Designing a minibinder against a polymerase beta nucleotidyltransferase domain-containing protein

The target is a polymerase beta nucleotidyltransferase domain-containing protein from unclassified Betaproteobacteria.

Target sequence: MEIETSIAALRHALLADERVSAAILFGSAARGQARPSSDLDVGVVARSEADAAELEAGDIELIGRLSTAAGRDVQLVVLDRVEPMLGRQAFLAGRTLFDRDPKKTACVLERILIEYFDGEYHRRMRAEALDRRREVRRG

Starting binder: MRRRRREDEDEDEEEEEEEAEAYTEEVFARIYLRLEARGDRGLVSTLKSDREPYFAFFRSAFN

Backbone model:
Amino acid sequence: MEIETSIAALRHALLADERVSAAILFGSAARGQARPSSDLDVGVVARSEADAAELEAGDIELIGRLSTAAGRDVQLVVLDRVEPMLGRQAFLAGRTLFDRDPKKTACVLERILIEYFDGEYHRRMRAEALDRRREVRRG
Amino acid sequence: MRRRRREDEDEDEEEEEEEAEAYTEEVFARIYLRLEARGDRGLVSTLKSDREPYFAFFRSAFN
């Protein structure tokens, strides 16, 4: 299936899910640089926290449905709960497929950016602490 | 061929920019203060680089 047709099918499948308020394509496909075997990377913003938890809990089944619809492998992240480094990358380098609630999307992005900058510092400090614990830790 | 200007379109675009800019400044100021308190100059540089893409994305989301 052609990449453009795959992206349109992915968008359509996500639009059909009321729990999804926004979808952001990212990775090589978002840049128009996908190879014929490239996965489609998509981030979704949920309508609510409860929907985010539900989407994440059912992600294997959802990924299967999206991959079948797109005719190629799909990688899915729920942006409401995503690790901030990946979330930041998806937002700042991604392309929006649709957005039903821009204020919700802005809230999620704000949380990701705050956690990224706080977490980046703490991640570096935690990594140094883990190196020290590795030297003491037993198996 | 000259670009035609429409008053309604210009006003809507300006309001969206003002909203997006104000929100962007508020978010980035909050993060900046946290980074400044930590003295993390590398992340301050990253934050400054993030401002333009974030602003562009946020403007687009209001359309």
């Amino acid at each position: 299936m052609e990449i453009e047709t795959s992206i349109a099918a992915l968008r359509h499948a996500l639009l059909a899910d009321e729990r999804v308020s926004a979808a952001i394509l990212f990775g090589s496909a978002a840049r128009g640089q996908a190879r014929p075997s490239s996965d489609l990377d998509v981030g979704v913003v949920a309508r609510s926290e409860a929907d985010a938890a539900e989407l994440e809990a059912g992600d294997i089944e959802l990924i299967g449905r999206l991959s079948t619809a797109a005719g190629r492998d799909v990688q899915l992240v729920v942006l409401d709960r995503v690790e901030p480094m990946l979330g930041r990358q998806a937002f700042l380098a991604g392309r929006t497929l649709f957005d039903r609630d821009p204020k919700k999307t802005a809230c999620v992005l704000e949380r990701i950016l705050i956690e990224y900058f706080d977490g980046e510092y703490h991640r570096r400090m935690r990594a140094e602490a883990l190196d020290r614990r590795r030297e003491v830790r037993r198996g | 061929m000259r670009r035609r200007r429409r008053e309604d379109e210009d006003e809507d675009e300006e309001e969206e920019e003002e909203e997006a800019e104000a929100y962007t400044e508020e978010v980035f100021a909050r993060i900046y203060l946290r980074l400044e308190a930590r003295g993390d100059r590398g992340l301050v540089s990253t934050l400054k680089s993030d401002r333009e893409p974030y602003f562009a994305f946020f403007r687009s989301a209001f359309n």

All structures and outcomes here are computational predictions, not experimental measurements.

1. Following the binder replacements Leu47→Ala and Phe57→Asn, both in helix 2, the complex is predicted to be more stable. Ala47 still touches target Phe117, as the leucine does. Phe57 packs against target Ile24, Phe91, Thr105 and Leu109, whereas Asn57 hydrogen-bonds to the backbone of Gly94 in a target loop. Exposed backbone may suit a small amide, though either replacement could account for the gain. This variant becomes the incumbent, the design to beat.

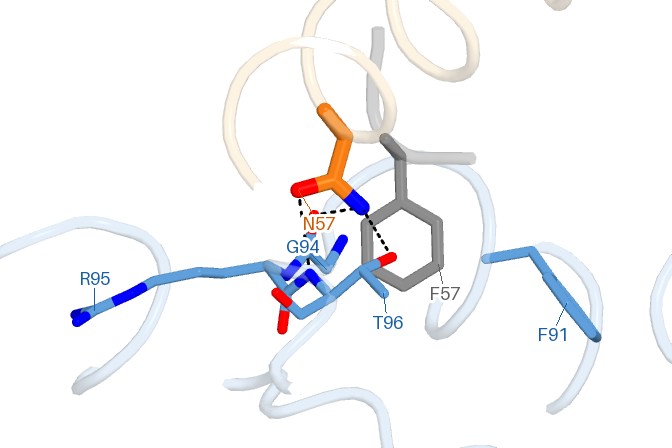
Phe57→Asn near target Phe91, Gly94 and Thr96, with the old binder laid onto the new pose; old side chains are gray, new ones orange and target residues blue. Throughout, dashed lines are the polar contacts of just the one model drawn; the text counts only contacts that most of the models share.

2. The complex formed with a binder bearing Tyr23→Gln and Asn57→Tyr is likely far looser than the incumbent's. No reliable pose emerges, so only the old contacts can guide us. Tyr23, in helix 1, rests on target Pro102 and Lys103, and glutamine offers them less nonpolar surface. Tyrosine at 57 may be too long to keep the bond to target Gly94.

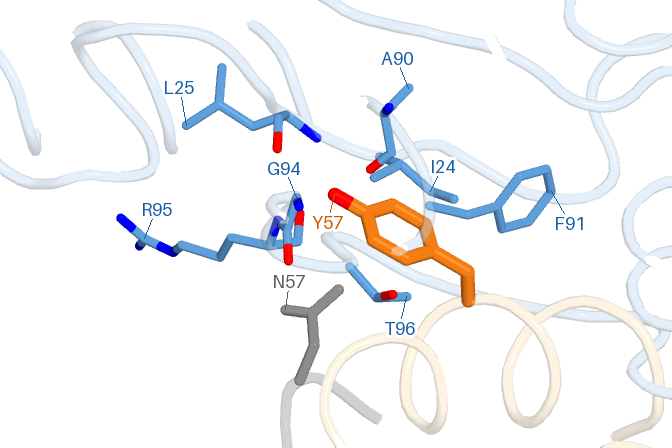
Asn57→Tyr, laid onto the incumbent's pose, near target Phe91, Gly94 and Thr96.

3. Next come Val27→Asp, Arg34→Glu and Leu35→Met in helix 1, and the result is a far looser predicted binder, with no dependable placement. Val27 packs on target Ala106 and Glu110, Arg34 forms a salt bridge with Asp118, and Leu35 touches Phe117. Both new carboxylates would face target acids, so repulsion is a plausible cause. Methionine is the mildest change, but its effect cannot be separated.

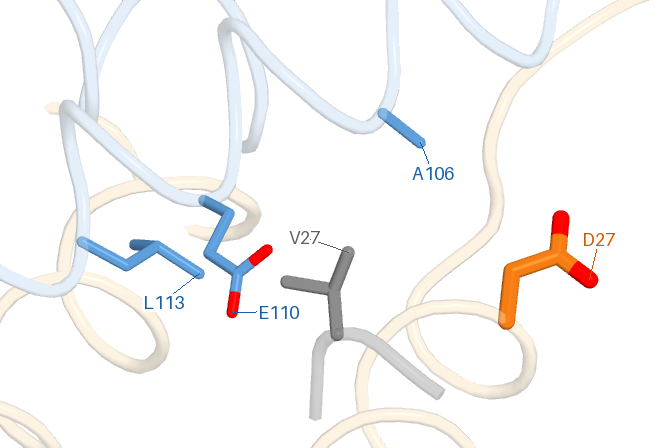
Val27→Asp, laid onto the incumbent's pose, beside target Ala106, Glu110 and Leu113.

4. With Ala20→Phe and Phe28→Glu in helix 1, the modelled interaction is severely undermined, and the binder's position becomes uncertain. Ala20 lies against target Pro102, where a ring may not fit. Phe28 packs on target Leu113, and glutamate would put a charge, which is costly to shield from water, into that hydrophobic contact.

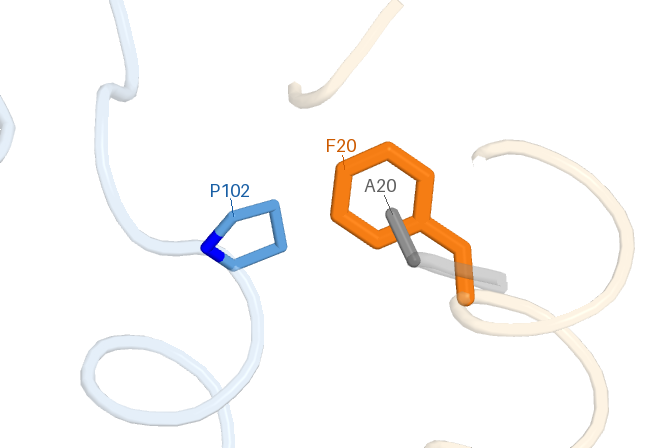
Ala20→Phe beside target Pro102.

5. Upon Tyr23→Trp, Thr24→Asp and Thr46→Trp, modelling suggests that the binder loses much of its affinity. No convincing complex forms. In the incumbent, Tyr23 covers target Pro102 and Lys103, Thr24 grazes Ala106 and Leu109, and Thr46 in helix 2 touches Phe117. The broad indole rings may crowd their sites, while aspartate brings charge near nonpolar surface.

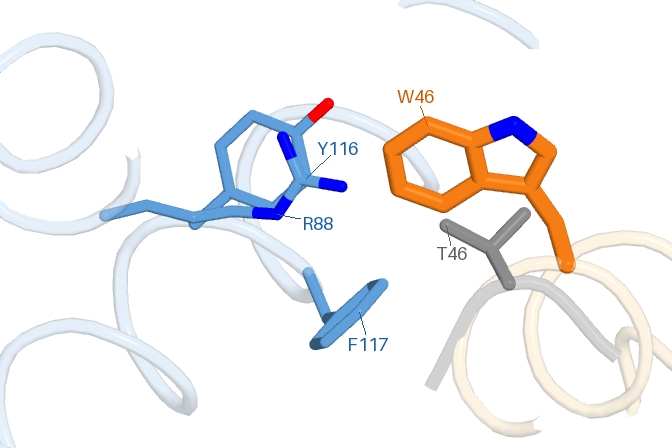
Thr46→Trp, laid onto the incumbent's pose, near target Arg88, Tyr116 and Phe117.

6. Following Arg30→Asn and Tyr54→Asn, the predicted complex is about equally stable. Position 30, in helix 1, trades a salt bridge with target Glu110 for a hydrogen bond to the same residue. Position 54, in helix 2, leaves target Phe91 and Leu109 and finds no lasting partner, while binder Val27 gains contact with Leu109. Neither the charge nor the ring seems essential. The incumbent stays.

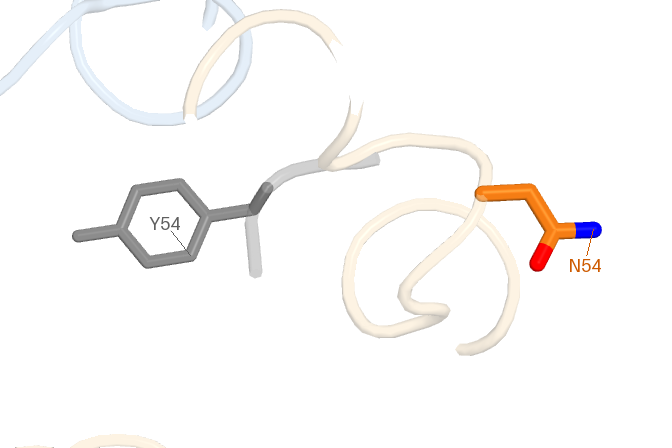
Tyr54→Asn, with the old binder laid onto the new pose and no target residue close enough to draw.

7. A binder bearing Val27→Tyr, Leu43→Trp and Ala47→Ser likely forms a far looser complex, whose arrangement cannot be predicted with confidence. Val27 sits against target Ala106 and Glu110, Leu43 against Phe117, Glu120 and Tyr121, and Ala47 against Phe117. Large rings on both binder helices may hold them away from the target helix, and serine adds polarity to a nonpolar contact.

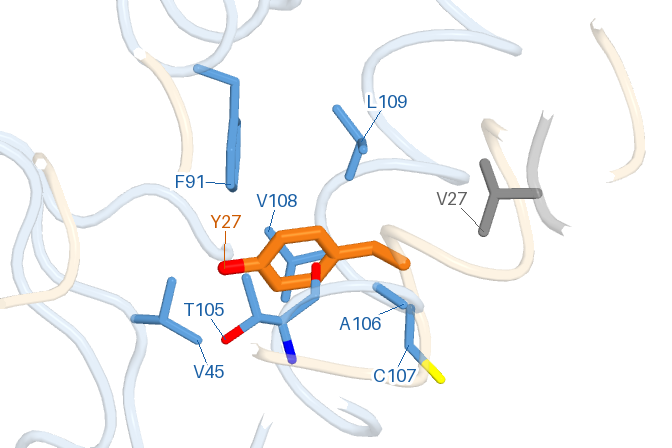
Val27→Tyr, laid onto the incumbent's pose, among target Phe91, Thr105, Ala106 and Leu109.

8. The next variant combines Ala20→Ser, Phe28→Asp and Arg30→Ser, and is expected to bind far more loosely. It yields no trustworthy pose. The replacements alter the contacts with target Pro102, Leu113 and Glu110, respectively. Since variant 6 tolerates losing Arg30, suspicion falls more on positions 20 and 28, especially on again exchanging Phe28 for an acid.

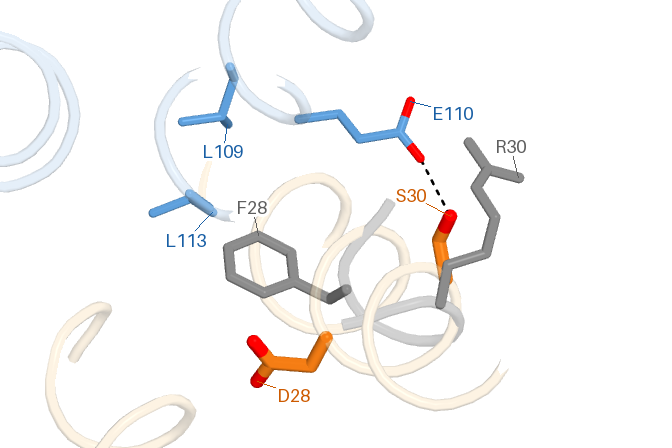
Phe28→Asp and Arg30→Ser near target Leu109, Glu110 and Leu113.

9. With Leu43→Tyr and Asp50→Glu in helix 2, the computed interaction is undermined. Tyr43 keeps contact with target Phe117 and Glu120 and hydrogen-bonds to the latter, but loses the leucine's packing on Tyr121. Glu50 preserves the aspartate's salt bridge with target Arg88 and its contact with Leu92. Position 43 is thus the likelier cause: a new hydrogen bond need not repay lost packing.

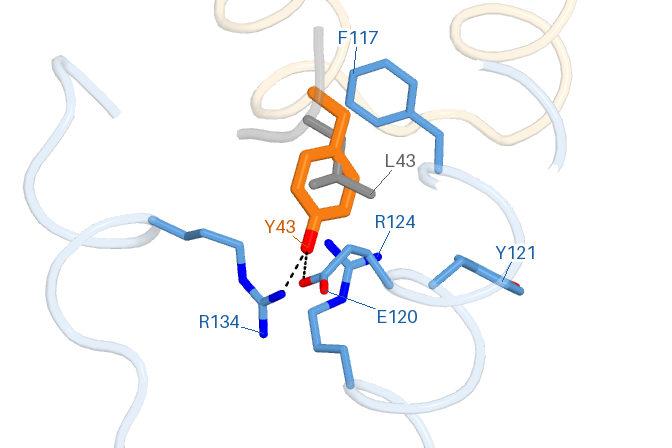
Leu43→Tyr near target Phe117, Glu120, Tyr121 and Arg124.

10. Upon Arg38→Met and Asp40→Pro, the modelled affinity falls sharply, and the binder has no well-defined placement. Arg38, late in helix 1, pairs with target Asp118 and packs on Tyr121. Asp40, in the connecting loop, pairs with target Arg124. Neither new side chain can form a salt bridge, and proline may also distort the turn between the helices.

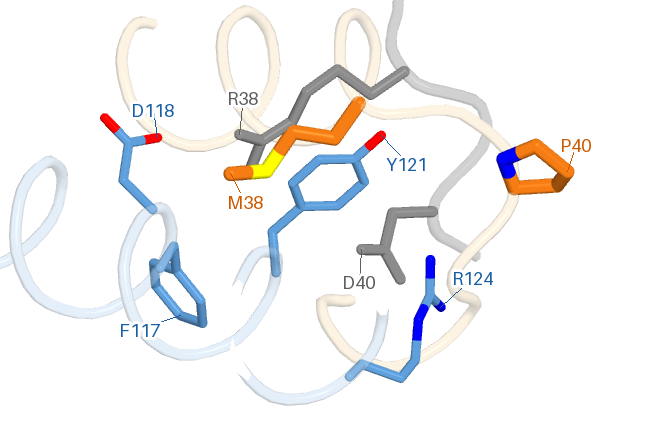
Arg38→Met and Asp40→Pro, laid onto the incumbent's pose, near target Asp118, Tyr121 and Arg124.

11. Following Arg38→Ala and Ala47→Glu, the complex is predicted to be much less stable, with its geometry left unresolved. Alanine has neither the charge to pair with target Asp118 nor the arginine's reach toward Tyr121. Glutamate puts a carboxylate where Ala47 meets target Phe117. Both variants lacking Arg38 fare badly, which suggests that it matters, although neither isolates it.

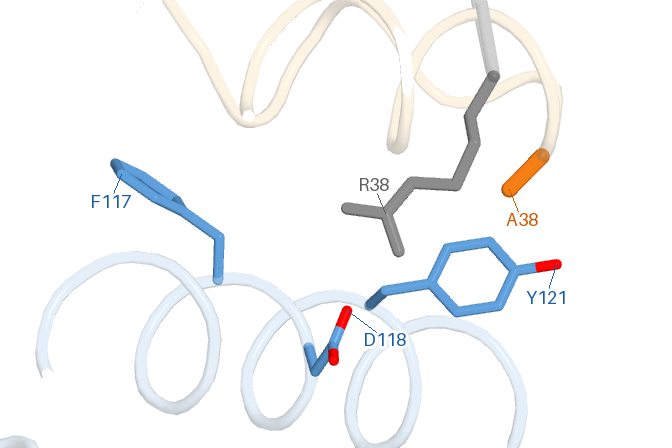
Arg38→Ala near target Phe117, Asp118 and Tyr121.

12. The complex with a binder bearing Tyr23→Ile and Asp40→Tyr is likely far looser, and no credible pose is found. Isoleucine branches next to the backbone and may fit target Pro102 and Lys103 less well than Tyr23. At position 40, a bulky ring replaces the partner of target Arg124 and could crowd the loop.

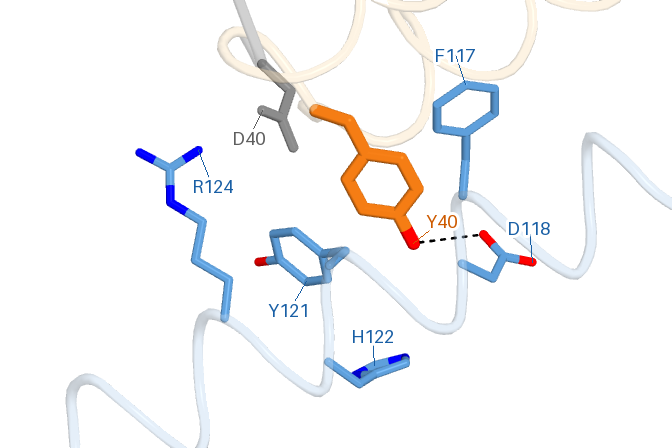
Asp40→Tyr near target Asp118, Tyr121 and Arg124.

13. Now Glu7→Pro, Tyr23→Leu, Gly42→Glu and Thr46→Glu are evaluated, and the resulting binder is predicted to be tighter. Leu23 keeps the tyrosine's contacts with target Pro102 and Lys103. Glu46 retains the threonine's packing on target Phe117 while adding a salt bridge to Arg88 and a hydrogen bond to Tyr116. Positions 7 and 42 make no persistent target contact before or after. Glu46 offers the clearest explanation, but is not tested alone. All four replacements pass into the new incumbent.

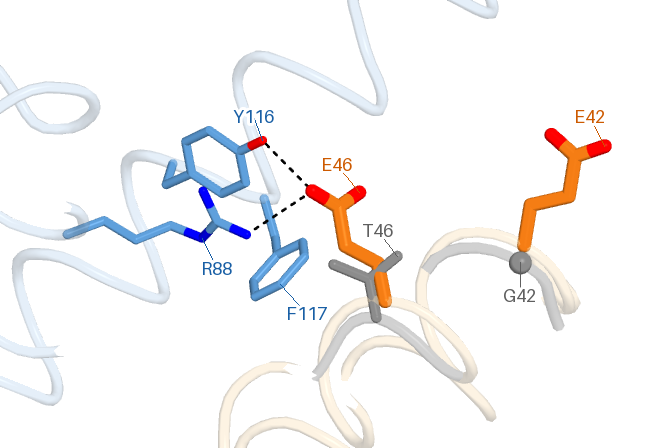
Thr46→Glu and Gly42→Glu, with target Arg88, Tyr116 and Phe117.

14. With Glu16→Met, Asp40→Ala and Tyr54→Val, the predicted interaction is greatly reinforced. Glu16, in helix 1, has no steady partner, whereas Met16 packs on target Arg100 and Pro102. Asp40 by now only brushes target Tyr121 and Arg124, and Ala40 settles against Tyr121. Val54 keeps target Phe91 but gives up Leu92 and Leu109. Binder Asn57 exchanges its hydrogen bond to the Leu92 backbone for bonds to those of Phe91 and Thr96. Added nonpolar contact and smaller side chains may together seat the binder better. This variant becomes the incumbent.

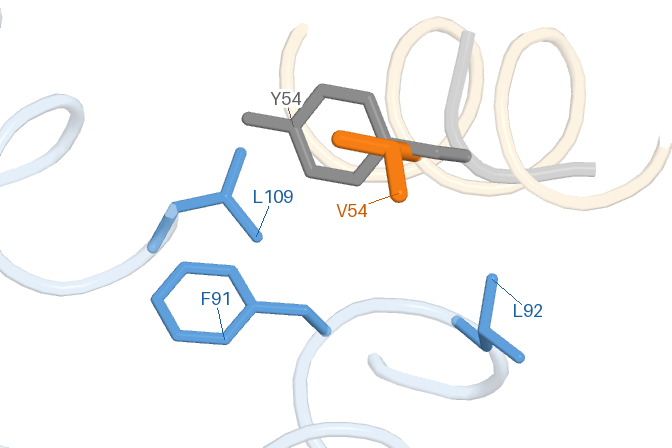
Tyr54→Val near target Phe91, Leu92 and Leu109.

15. Upon Ala20→Glu, Leu23→Met and Glu42→Ser, modelling suggests that the binder loses affinity. Glu20 still touches target Pro102 but brings its charge close to Asp99. Met23 keeps the leucine's contacts with Pro102 and Lys103. In the incumbent, Glu42 has acquired a salt bridge with target Arg124, which serine reduces to a hydrogen bond. Added repulsion and lost attraction probably both contribute.

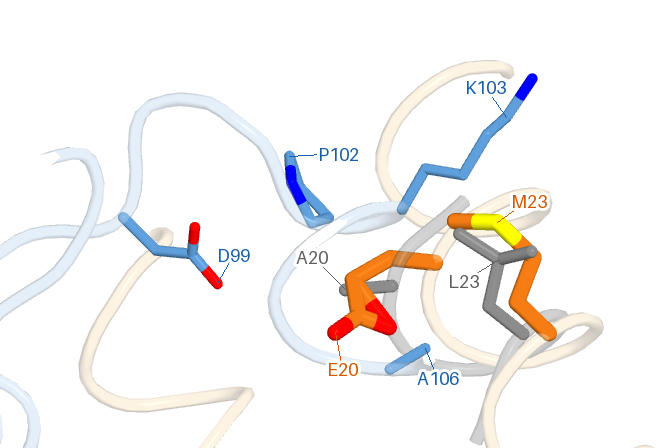
Leu23→Met and Ala20→Glu near target Asp99, Pro102 and Lys103.

16. Following Phe28→Tyr, Phe58→Ala and Ala61→Gly, the computed complex is less stable. Tyr28 still packs on target Leu113. Late in helix 2, however, Phe58 lies against target Phe91, Thr105 and Leu109, whereas Ala58 merely skims Thr96. Gly61 scarcely reaches Thr96 and Phe98, on which the alanine packs, and the hydrogen bonds of binder Asn57 rearrange. Lost hydrophobic packing is the likely cost. The incumbent stays.

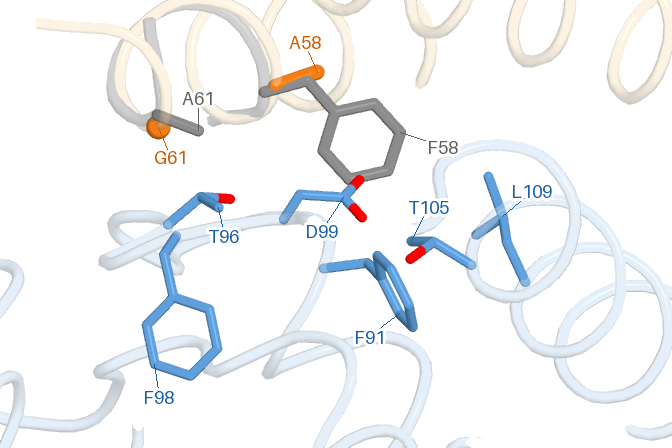
Phe58→Ala and Ala61→Gly near target Phe91, Thr96, Phe98 and Leu109.

The best design overall is variant 14, which also inherits the replacements of variants 1 and 13. It has a confidently modelled interface and is predicted to bind far better than the starting design.

Final binder: MRRRRRPDEDEDEEEMEEEAEALTEEVFARIYLRLEARGARELVSEAKSDREPVFANFRSAFN

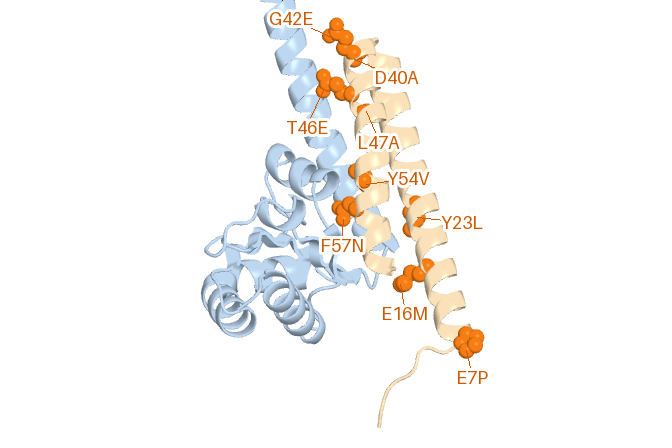
The final complex, with the target pale blue, the binder pale orange and side chains that differ from the start as orange spheres.

Since replacements always come in groups, the preferences at single positions are inferences. The predictions favor a nonpolar face along the target helix from Pro102 to Tyr121. Binder Met16, Ala20 and Leu23 gather around target Pro102. Val27, Phe28 and Ile31 cover the stretch from Ala106 to Ile114, while Leu35, Ala40, Leu43 and Ala47 meet Phe117 or Tyr121. Near target Phe91, the predictions favor a compact residue at binder position 54 and phenylalanine at 58, with Asn57 bonding to target backbone and Ala61 resting on Thr96 and Phe98.

Around this core they favor complementary charges. Binder Arg34 and Arg38 pair with target Asp118, and Arg30 with Glu110, where asparagine also seems acceptable. In the final complex, binder Glu42 and Glu46 pair with target Arg124, and Asp50 with Arg88.

The predictions disfavor acids at binder positions 20, 27, 28, 34 and 47, which face target acids or nonpolar surface. They also disfavor large rings at 20, 27, 40, 43, 46 and 57, and the loss of Arg38 or Phe58.